A phenylalanine on a β-strand lies at the heart of this site on a HicB-like antitoxin domain-containing protein from Sphingomonadaceae. The binder is an antibody Fv, numbered sequentially along each chain. All structures and outcomes here are computed, with no experimental confirmation.

Target sequence: MTHYIGVVHKDADSSYGIAFPDLPGCFSAGESLAELERNAIEALELFLDGEDVEAFPASDMTDIRAGLPEDDQGAMLMAVPFVRSGGRTVRVNFTVDAATLAAIDAAAKRRKLSRSAFLVSAAHNEMSGAH

Starting Fv: VH: DVQLQESGPSLVKPSQTLSLTCSVTGDSIKIYILSWIRKFPGNRLEYMGFVLQNGLAYYNPSLKSRISITRDTSKNQYYLDLNSVTTEDTATYYCANSNLNYWGQGTLVTVSA VL: DIVLTQSPATLSVTPGNSVSLSCRASQSGIIYVHWYQQKSHESPRLLIKYNSILESGIPSRFSGSGSGTDFTLSINSVETEDFGMYFCQQTYLFTTTFGGGTKLEIK

Predicted starting complex, target first:
């Protein structure tokens, strides 16, 4: 579970707003902090839907604070959780000849990956059209 | 998918309020933030501000004293009001979605006596 | 506010050649730059998002790179349909700014 740091803004007489420095253009709002958090979780899911999450690394709260303009140094920060899409891990079985399995294991070892990690990576590459 | 269309007057007199409408058709789920952008003569773009679906709006500080961006979700329409215009507000006005990948066709507004 | 400075203001190129367009940010930090094309009588068209991610439906001859304060849009083997204006854009917190643009024209 990854947390993106949101910068919270509230004017007098306005709702809460939130922006994410690591996800420019991802915004949310709420009438209370509890509503803001729920809406922000949904905003992250919509923003990252169909995106390569590895392209959007999450910065630490300290780095976000350090990078804020002077006028925003007093802003409230909120760590908003993002759960990777991909569901829960399930056990699968498949049948493959021994020579092919040995080649798979050798390739995984060269990349310092487990068999499972290698196979999942290879399947993702094939589904994305990486030929 | 989503289509955005600006509408409003093409000529506004100085000191009046410029009022534009952005109408959204098609898959409106993709419009949860609506932005207004203008292009001046000479091809300079200025981001004017945006509004969230809950009505919270954020404005370019240079316009904050005279701009209002609002919406009517029942009509899928968004509105730009720019008060006290001058000839320097002559521009083509666009509305766009949150990712700025769906844009209206733009509408030229001339401010002239 | 972060000012984006694009250079050159005008770039003349013969179709088939490759070009690079520059966008420089006035300050460093967590900055993501997006690139747009605008042809005469058309609305801006998103090409590259978040420095280097190609927008769906955009030809692969377009690519983006850069970090910190220096960002580049590259067009490999320019085609006649590529001539027009190019803008960079960034958003930091609630503030969005555009660069001044680069005009790409036929040599």
């Amino acid at each position: 579970m990854t947390h993106y740091i949101g910068v919270v803004h509230k004017d007098a007489d306005s709702s809460y707003g939130i922006a994410f420095p690591d996800l420019p253009g991802c915004f949310s709002a709420g009438e209370s902090l509890a509503e803001l958090e729920r809406n922000a979780i949904e905003a992250l899911e919509l923003f990252l839907d169909g995106e390569d999450v590895e392209a959007f690394p999450a910065s630490d709260m300290t780095d976000i604070r350090a990078g804020l303009p002077e006028d925003d140094q007093g802003a409230m920060l909120m760590a908003v959780p993002f759960v990777r899409s991909g569901g829960r891990t399930v056990r699968v079985n498949f049948t493959v000849d021994a020579a092919t399995l040995a080649a798979i294991d050798a390739a995984a070892k060269r990349r310092k990956l487990s068999r499972s990690a290698f196979l999942v990576s290879a399947a993702h590459n094939e589904m994305s059209g990486a030929h | 998918d989503v289509q955005l269309q600006e509408s409003g007057p093409s000529l506004v007199k100085p000191s009046q309020t410029l009022s534009l409408t952005c109408s959204v058709t098609g898959d409106s789920i993709k419009i949860y933030i609506l932005s207004w952008i203008r292009k001046f003569p000479g091809n300079r773009l200025e981001y004017m501000g945006f509004v969230l679906q809950n009505g919270l709006a954020y404005y370019n500080p240079s316009l904050k004293s005279r701009i209002s961006i609002t919406r009517d979700t029942s009509k899928n329409q968004y509105y730009l009001d720019l008060n006290s215009v001058t000839t320097e507000d002559t521009a083509t006005y666009y509305c766009a979605n949150s990712n700025l990948n769906y844009w209206g066709q733009g509408t030229l507004v001339t401010v002239s006596a | 506010d972060i000012v984006l400075t694009q250079s050159p203001a005008t770039l003349s190129v013969t179709p088939g050649n490759s070009v690079s367009l520059s966008c420089r940010a006035s300050q460093s930090g967590i900055i993501y730059v997006h690139w747009y094309q605008q042809k005469s009588h058309e609305s801006p068209r998103l090409l590259i998002k978040y420095n280097s991610i190609l927008e769906s439906g955009i030809p692969s001859r377009f690519s983006g790179s850069g970090s910190g304060t220096d960002f580049t849009l590259s067009i490999n083997s320019v085609e006649t349909e590529d001539f027009g204006m190019y803008f960079c854009q960034q958003t930091y917190l609630f503030t969005t700014t555009f660069g001044g643009g680069t005009k790409l024209e036929i040599k």

Binder residues carry a VH or VL label, and unlabelled residues belong to the target. Initially, Phe27 is surrounded by VH Ile33, VH Phe50, VH Leu52 and VL Phe94. VL Tyr32 and VL Tyr50 meet the loop residue Pro24, while VL Lys49 forms a salt bridge with Glu51. Each round is compared with the reference, the best design so far.

## Round 1: VL 30

VL Ile30→Phe, in CDR-L1, is predicted to be beneficial. The isoleucine only grazes the target, whereas the phenylalanine rests against Pro21 and the helix residues Ile64 and Gly67. The larger ring probably fills a nonpolar space between loop and helix. This design becomes the reference.

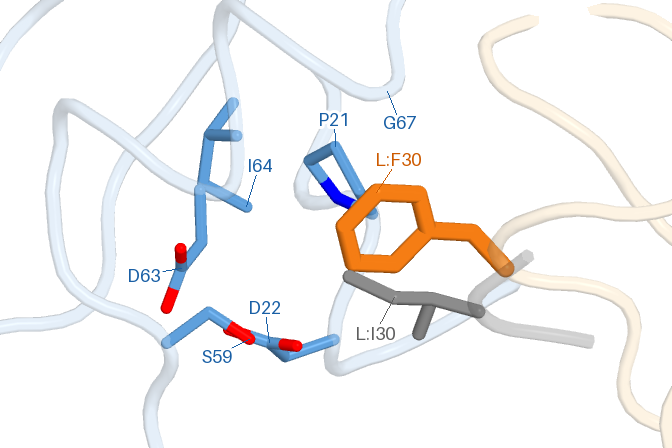
VL Ile30→Phe beside Pro21, Ile64 and Gly67, with the old side chain gray, the new one orange and target residues blue. Each close-up shows one of several predicted models, with close polar atoms joined by dashes; the text goes by what most predictions agree on, which may be fewer bonds.

## Round 2: VL 30 and 92

With VL Phe30→Leu and VL Tyr92→Pro, predicted binding is much weaker. The leucine keeps the ring's partners and adds a backbone hydrogen bond to Gly67, but the proline loses the tyrosine's contact with Pro69. Proline may also distort CDR-L3, although the two effects cannot be separated. Neither edit is kept.

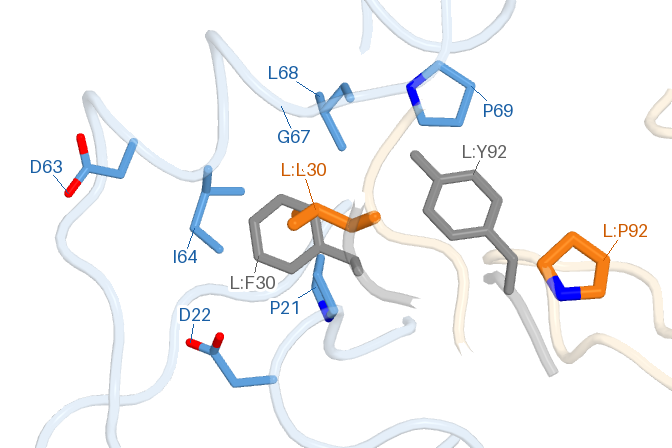
VL Phe30→Leu and VL Tyr92→Pro near Pro21, Ile64, Gly67 and Pro69.

## Round 3: VL 92

VL Tyr92→Lys is predicted to be neutral. Lysine lies against Pro69 as tyrosine does, suggesting that its aliphatic stem can stand in for a ring here. The reference retains tyrosine.

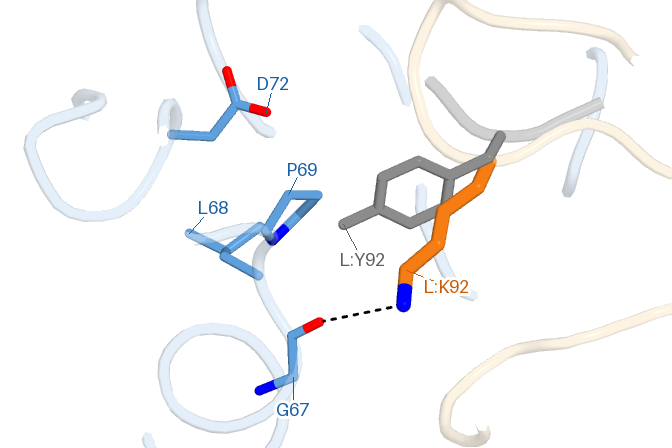
VL Tyr92→Lys beside Gly67, Pro69 and Asp72.

## Round 4: VL 32 and 93

The design with VL Tyr32→Asn and VL Leu93→Val is predicted to bind worse. Asparagine still meets Pro24, while valine keeps Ala19 but no longer reaches Val7. Either the shorter reach or a polar amide against the proline could account for the decline, and both edits are dropped.

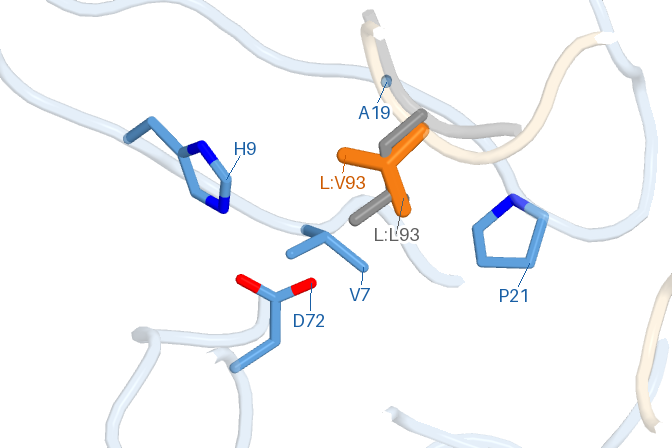
VL Leu93→Val near Val7, Ala19 and Pro21.

## Round 5: VL 50 and 94

VL Tyr50→Val with VL Phe94→Trp leaves predicted binding about the same. Valine retains Phe56 but gives up both packing and a backbone hydrogen bond at Pro24. Tryptophan covers the same strand residues as phenylalanine: His9, Gly17, Ile18, Ala19 and Phe27. The edits may each be tolerated or may offset one another. The reference stands.

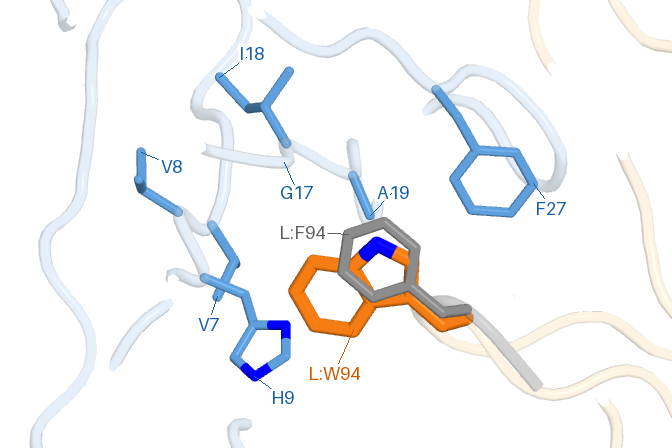
VL Phe94→Trp with His9, Gly17, Ala19 and Phe27.

## Round 6: VL 53 and 91

Together, VL Ile53→Leu and VL Thr91→Leu are predicted to be deleterious. VL Leu53 loses a faint contact with Ala55. VL Leu91 presses on Pro24, where threonine only skims Pro24, Gly25 and Phe27. Crowding at that loop is possible, but the contacts give no clear explanation. Both edits are set aside.

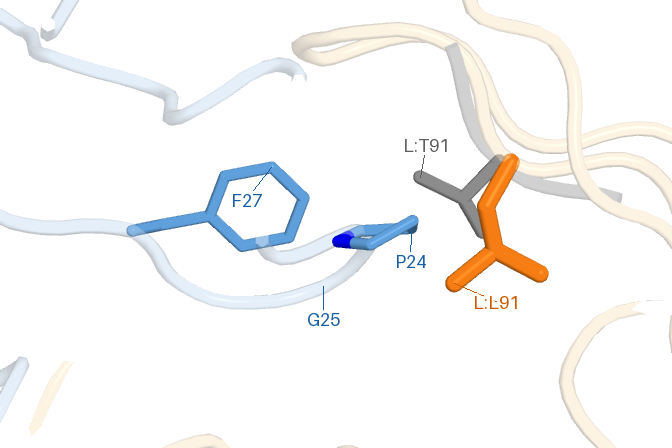
VL Thr91→Leu facing Pro24, Gly25 and Phe27.

## Round 7: VH 58

Predicted binding is essentially unchanged by VH Tyr58→Phe. The ring exchanges glancing contacts with Tyr16 and Gly17 for an equally light one with His9, so the hydroxyl appears to contribute little. The edit is not adopted.

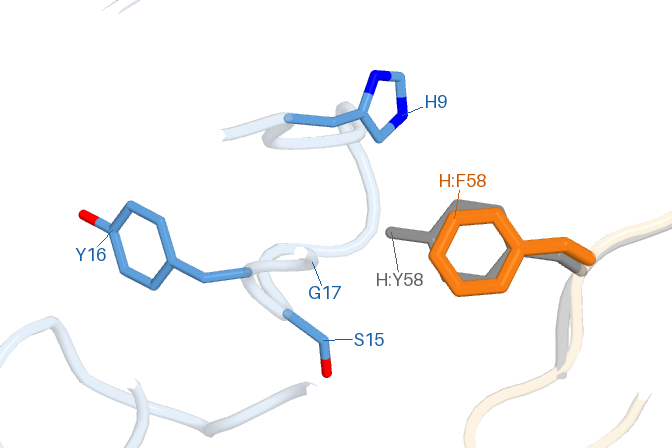
VH Tyr58→Phe near His9, Tyr16 and Gly17.

## Round 8: VH 99

VH Asn99→Ser, in CDR-H3, is predicted to be neutral. Asparagine merely brushes Phe47, and serine makes no lasting contact, which suggests there is little to lose here. The reference is unchanged.

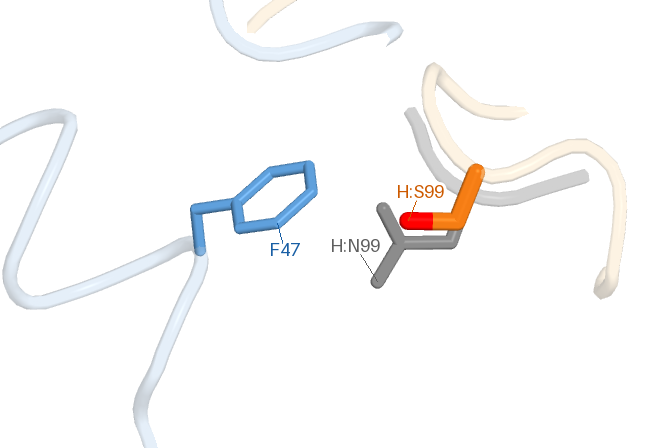
VH Asn99→Ser near Phe47.

## Round 9: VH 33 and VL 50

After VH Ile33→Met and VL Tyr50→Trp, predicted binding is weaker. Methionine meets Phe27 just as isoleucine does. Tryptophan adds Phe47 to the contacts with Pro24 and Phe56 but lacks the hydrogen bond to the Pro24 backbone. Round 5 loses that bond at no net cost, so the bulk of tryptophan or the flexibility of methionine may matter more. Neither edit is retained.

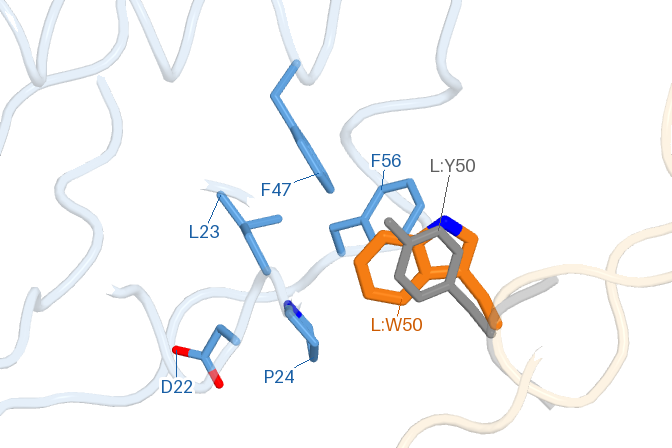
VL Tyr50→Trp among Pro24, Phe47 and Phe56.

## Round 10: VH 32 and VL 94

Combining VH Tyr32→Trp with VL Phe94→Ser is predicted to be deleterious. Tryptophan loses the tyrosine's light contacts around Phe27 and Phe47. Serine scarcely reaches the strand surface that phenylalanine covers, and VH Ile33 also parts from Phe27. Lost nonpolar packing is a plausible cause, though neither edit is tested alone. The reference remains that of round 1.

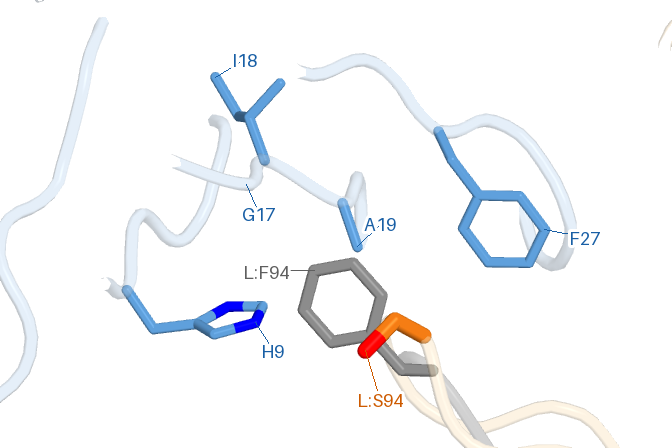
VL Phe94→Ser with His9, Ala19 and Phe27.

## Round 11: VH 33 and 56

With VH Ile33→Tyr and VH Leu56→Lys, the Fv is predicted to bind better. Tyrosine keeps the Phe27 contact and extends to Gly25, hydrogen bonding to its backbone. Lysine retains Ser15 and Ala29, adds Tyr16 and Gly17, and bonds to the Ser15 backbone. Either may help by pairing with an available backbone group in a target loop. Both edits enter the reference.

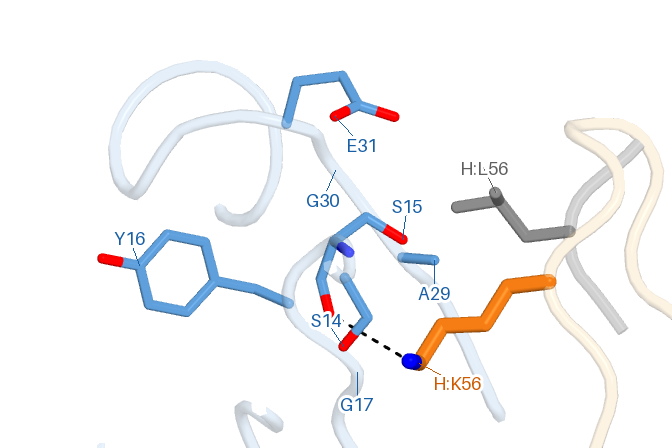
VH Leu56→Lys alongside Ser15, Tyr16, Gly17 and Ala29.

## Round 12: VL 53 and 94

VL Ile53→Leu plus VL Phe94→Ser is predicted to be strongly deleterious. Leucine settles against Ala55 and Phe56, more contact than isoleucine makes, but serine keeps only a trace of contact with Phe27. As in round 10, the missing ring is the likelier cause, although the leucine also appears in the unfavorable pair of round 6. Both edits are discarded.

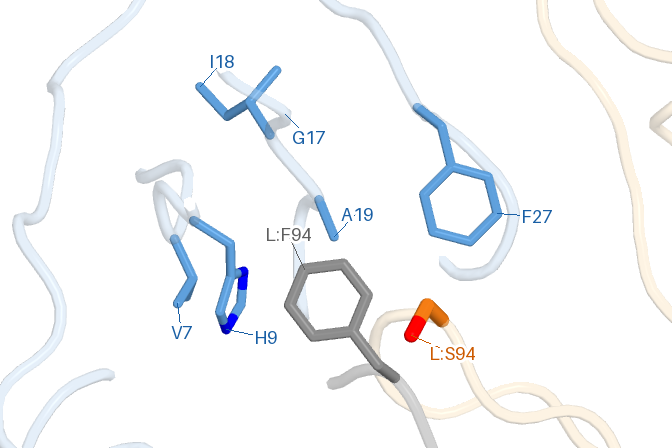
VL Phe94→Ser opposite His9, Gly17, Ile18, Ala19 and Phe27.

## Round 13: VL 91

VL Thr91→Met makes predicted binding much weaker. Methionine lies against Phe27, which threonine hardly reaches, and VL Phe30 loses its contact with Ser59. Taken with the leucine of round 6, this suggests that a larger side chain here disturbs the surrounding fit. Threonine stays.

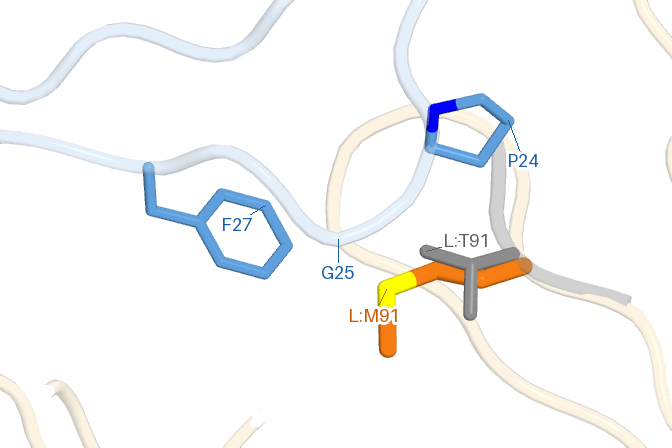
VL Thr91→Met beside Pro24, Gly25 and Phe27.

## Round 14: VH 56 and VL 32

With VH Lys56→Leu and VL Tyr32→Leu, predicted binding is stronger. The restored VH Leu56 keeps only Ala29 and gives up the bond to Ser15. VL Leu32 meets Pro24 as tyrosine does, while VL Tyr50 loses its packing there. These contacts do not explain the gain, but they hint that VH Tyr33 is the more useful edit of round 11. Both leucines are carried into the reference.

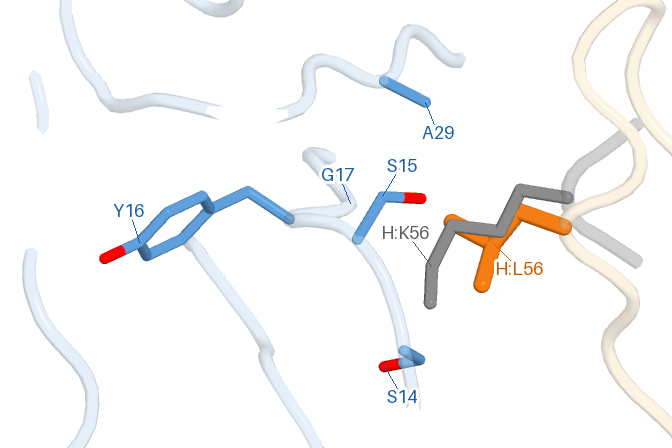
VH Lys56→Leu near Ser15, Tyr16 and Ala29.

## Round 15: VL 30 and 32

The Fv carrying VL Phe30→Ile and VL Leu32→Tyr is predicted to bind far worse. Isoleucine holds Pro21 but loses Ser59 and Ile64, and VL Leu93 separates from Leu68 and Pro69. Tyrosine preserves the Pro24 contact. The result fits the benefit of the ring in round 1, though both reversions may contribute. Neither is kept.

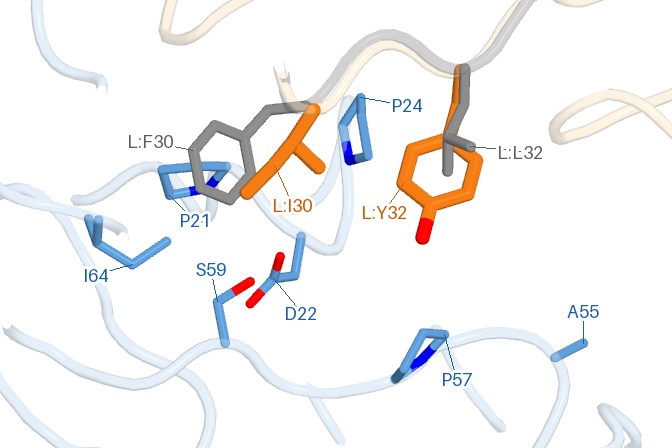
VL Phe30→Ile and VL Leu32→Tyr with Pro21, Pro24, Ser59 and Ile64.

## Round 16: VH 33 and VL 30

VH Tyr33→Ile and VL Phe30→Ile are together predicted to be strongly deleterious. VH Ile33 still touches Phe27 but lacks the bond to Gly25, and VL Ile30 only grazes Pro21 and Ile64. Hydrogen bonds from VH Tyr32 to Ser28 and from VH Asn54 to Ser15 also disappear. The smaller side chains probably loosen the fit, and the reference stands.

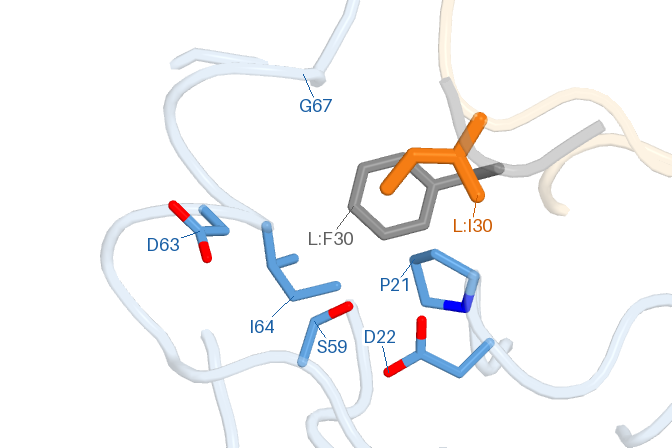
VL Phe30→Ile near Pro21, Ser59 and Ile64.

## Final design and target preferences

The best design is that of round 14, which is predicted to bind far better than the starting Fv. It carries VH Ile33→Tyr, VL Ile30→Phe and VL Tyr32→Leu.

Final Fv: VH: DVQLQESGPSLVKPSQTLSLTCSVTGDSIKIYYLSWIRKFPGNRLEYMGFVLQNGLAYYNPSLKSRISITRDTSKNQYYLDLNSVTTEDTATYYCANSNLNYWGQGTLVTVSA VL: DIVLTQSPATLSVTPGNSVSLSCRASQSGFILVHWYQQKSHESPRLLIKYNSILESGIPSRFSGSGSGTDFTLSINSVETEDFGMYFCQQTYLFTTTFGGGTKLEIK

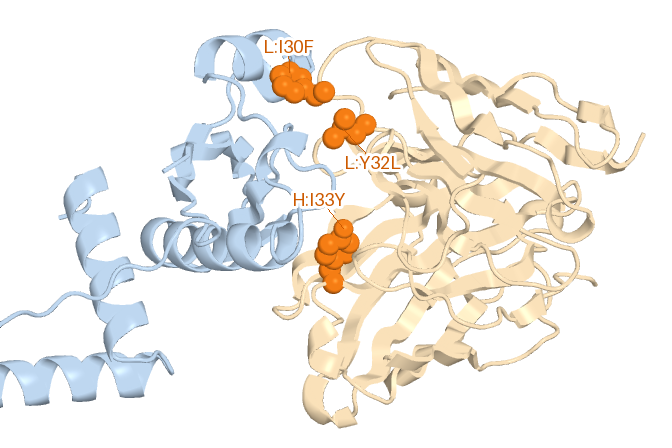
The final complex, with the target pale blue, the binder pale orange and side chains that differ from the start as orange spheres.

The predictions favor aromatic and aliphatic cover around Phe27, supplied by VH Phe50, VH Leu52, a large ring at VL 94, and a tyrosine at VH 33 that also bonds to the Gly25 backbone. The clearest single preference is for phenylalanine at VL 30, spanning Pro21 and Ile64. In the best design, VL Leu32 covers Pro24, VL Leu93 reaches Val7, VL Tyr50 meets Phe47 and Phe56, and VL Lys49 pairs with Glu51. Conservative edits at VH 58 and VH 99, or lysine at VL 92, make little predicted difference.

The predictions disfavor added bulk at VL 91, where the small threonine suffices. On the less direct evidence of paired edits, they also disfavor serine at VL 94 and proline at VL 92. Extra contact appears to help only where the target has room for it.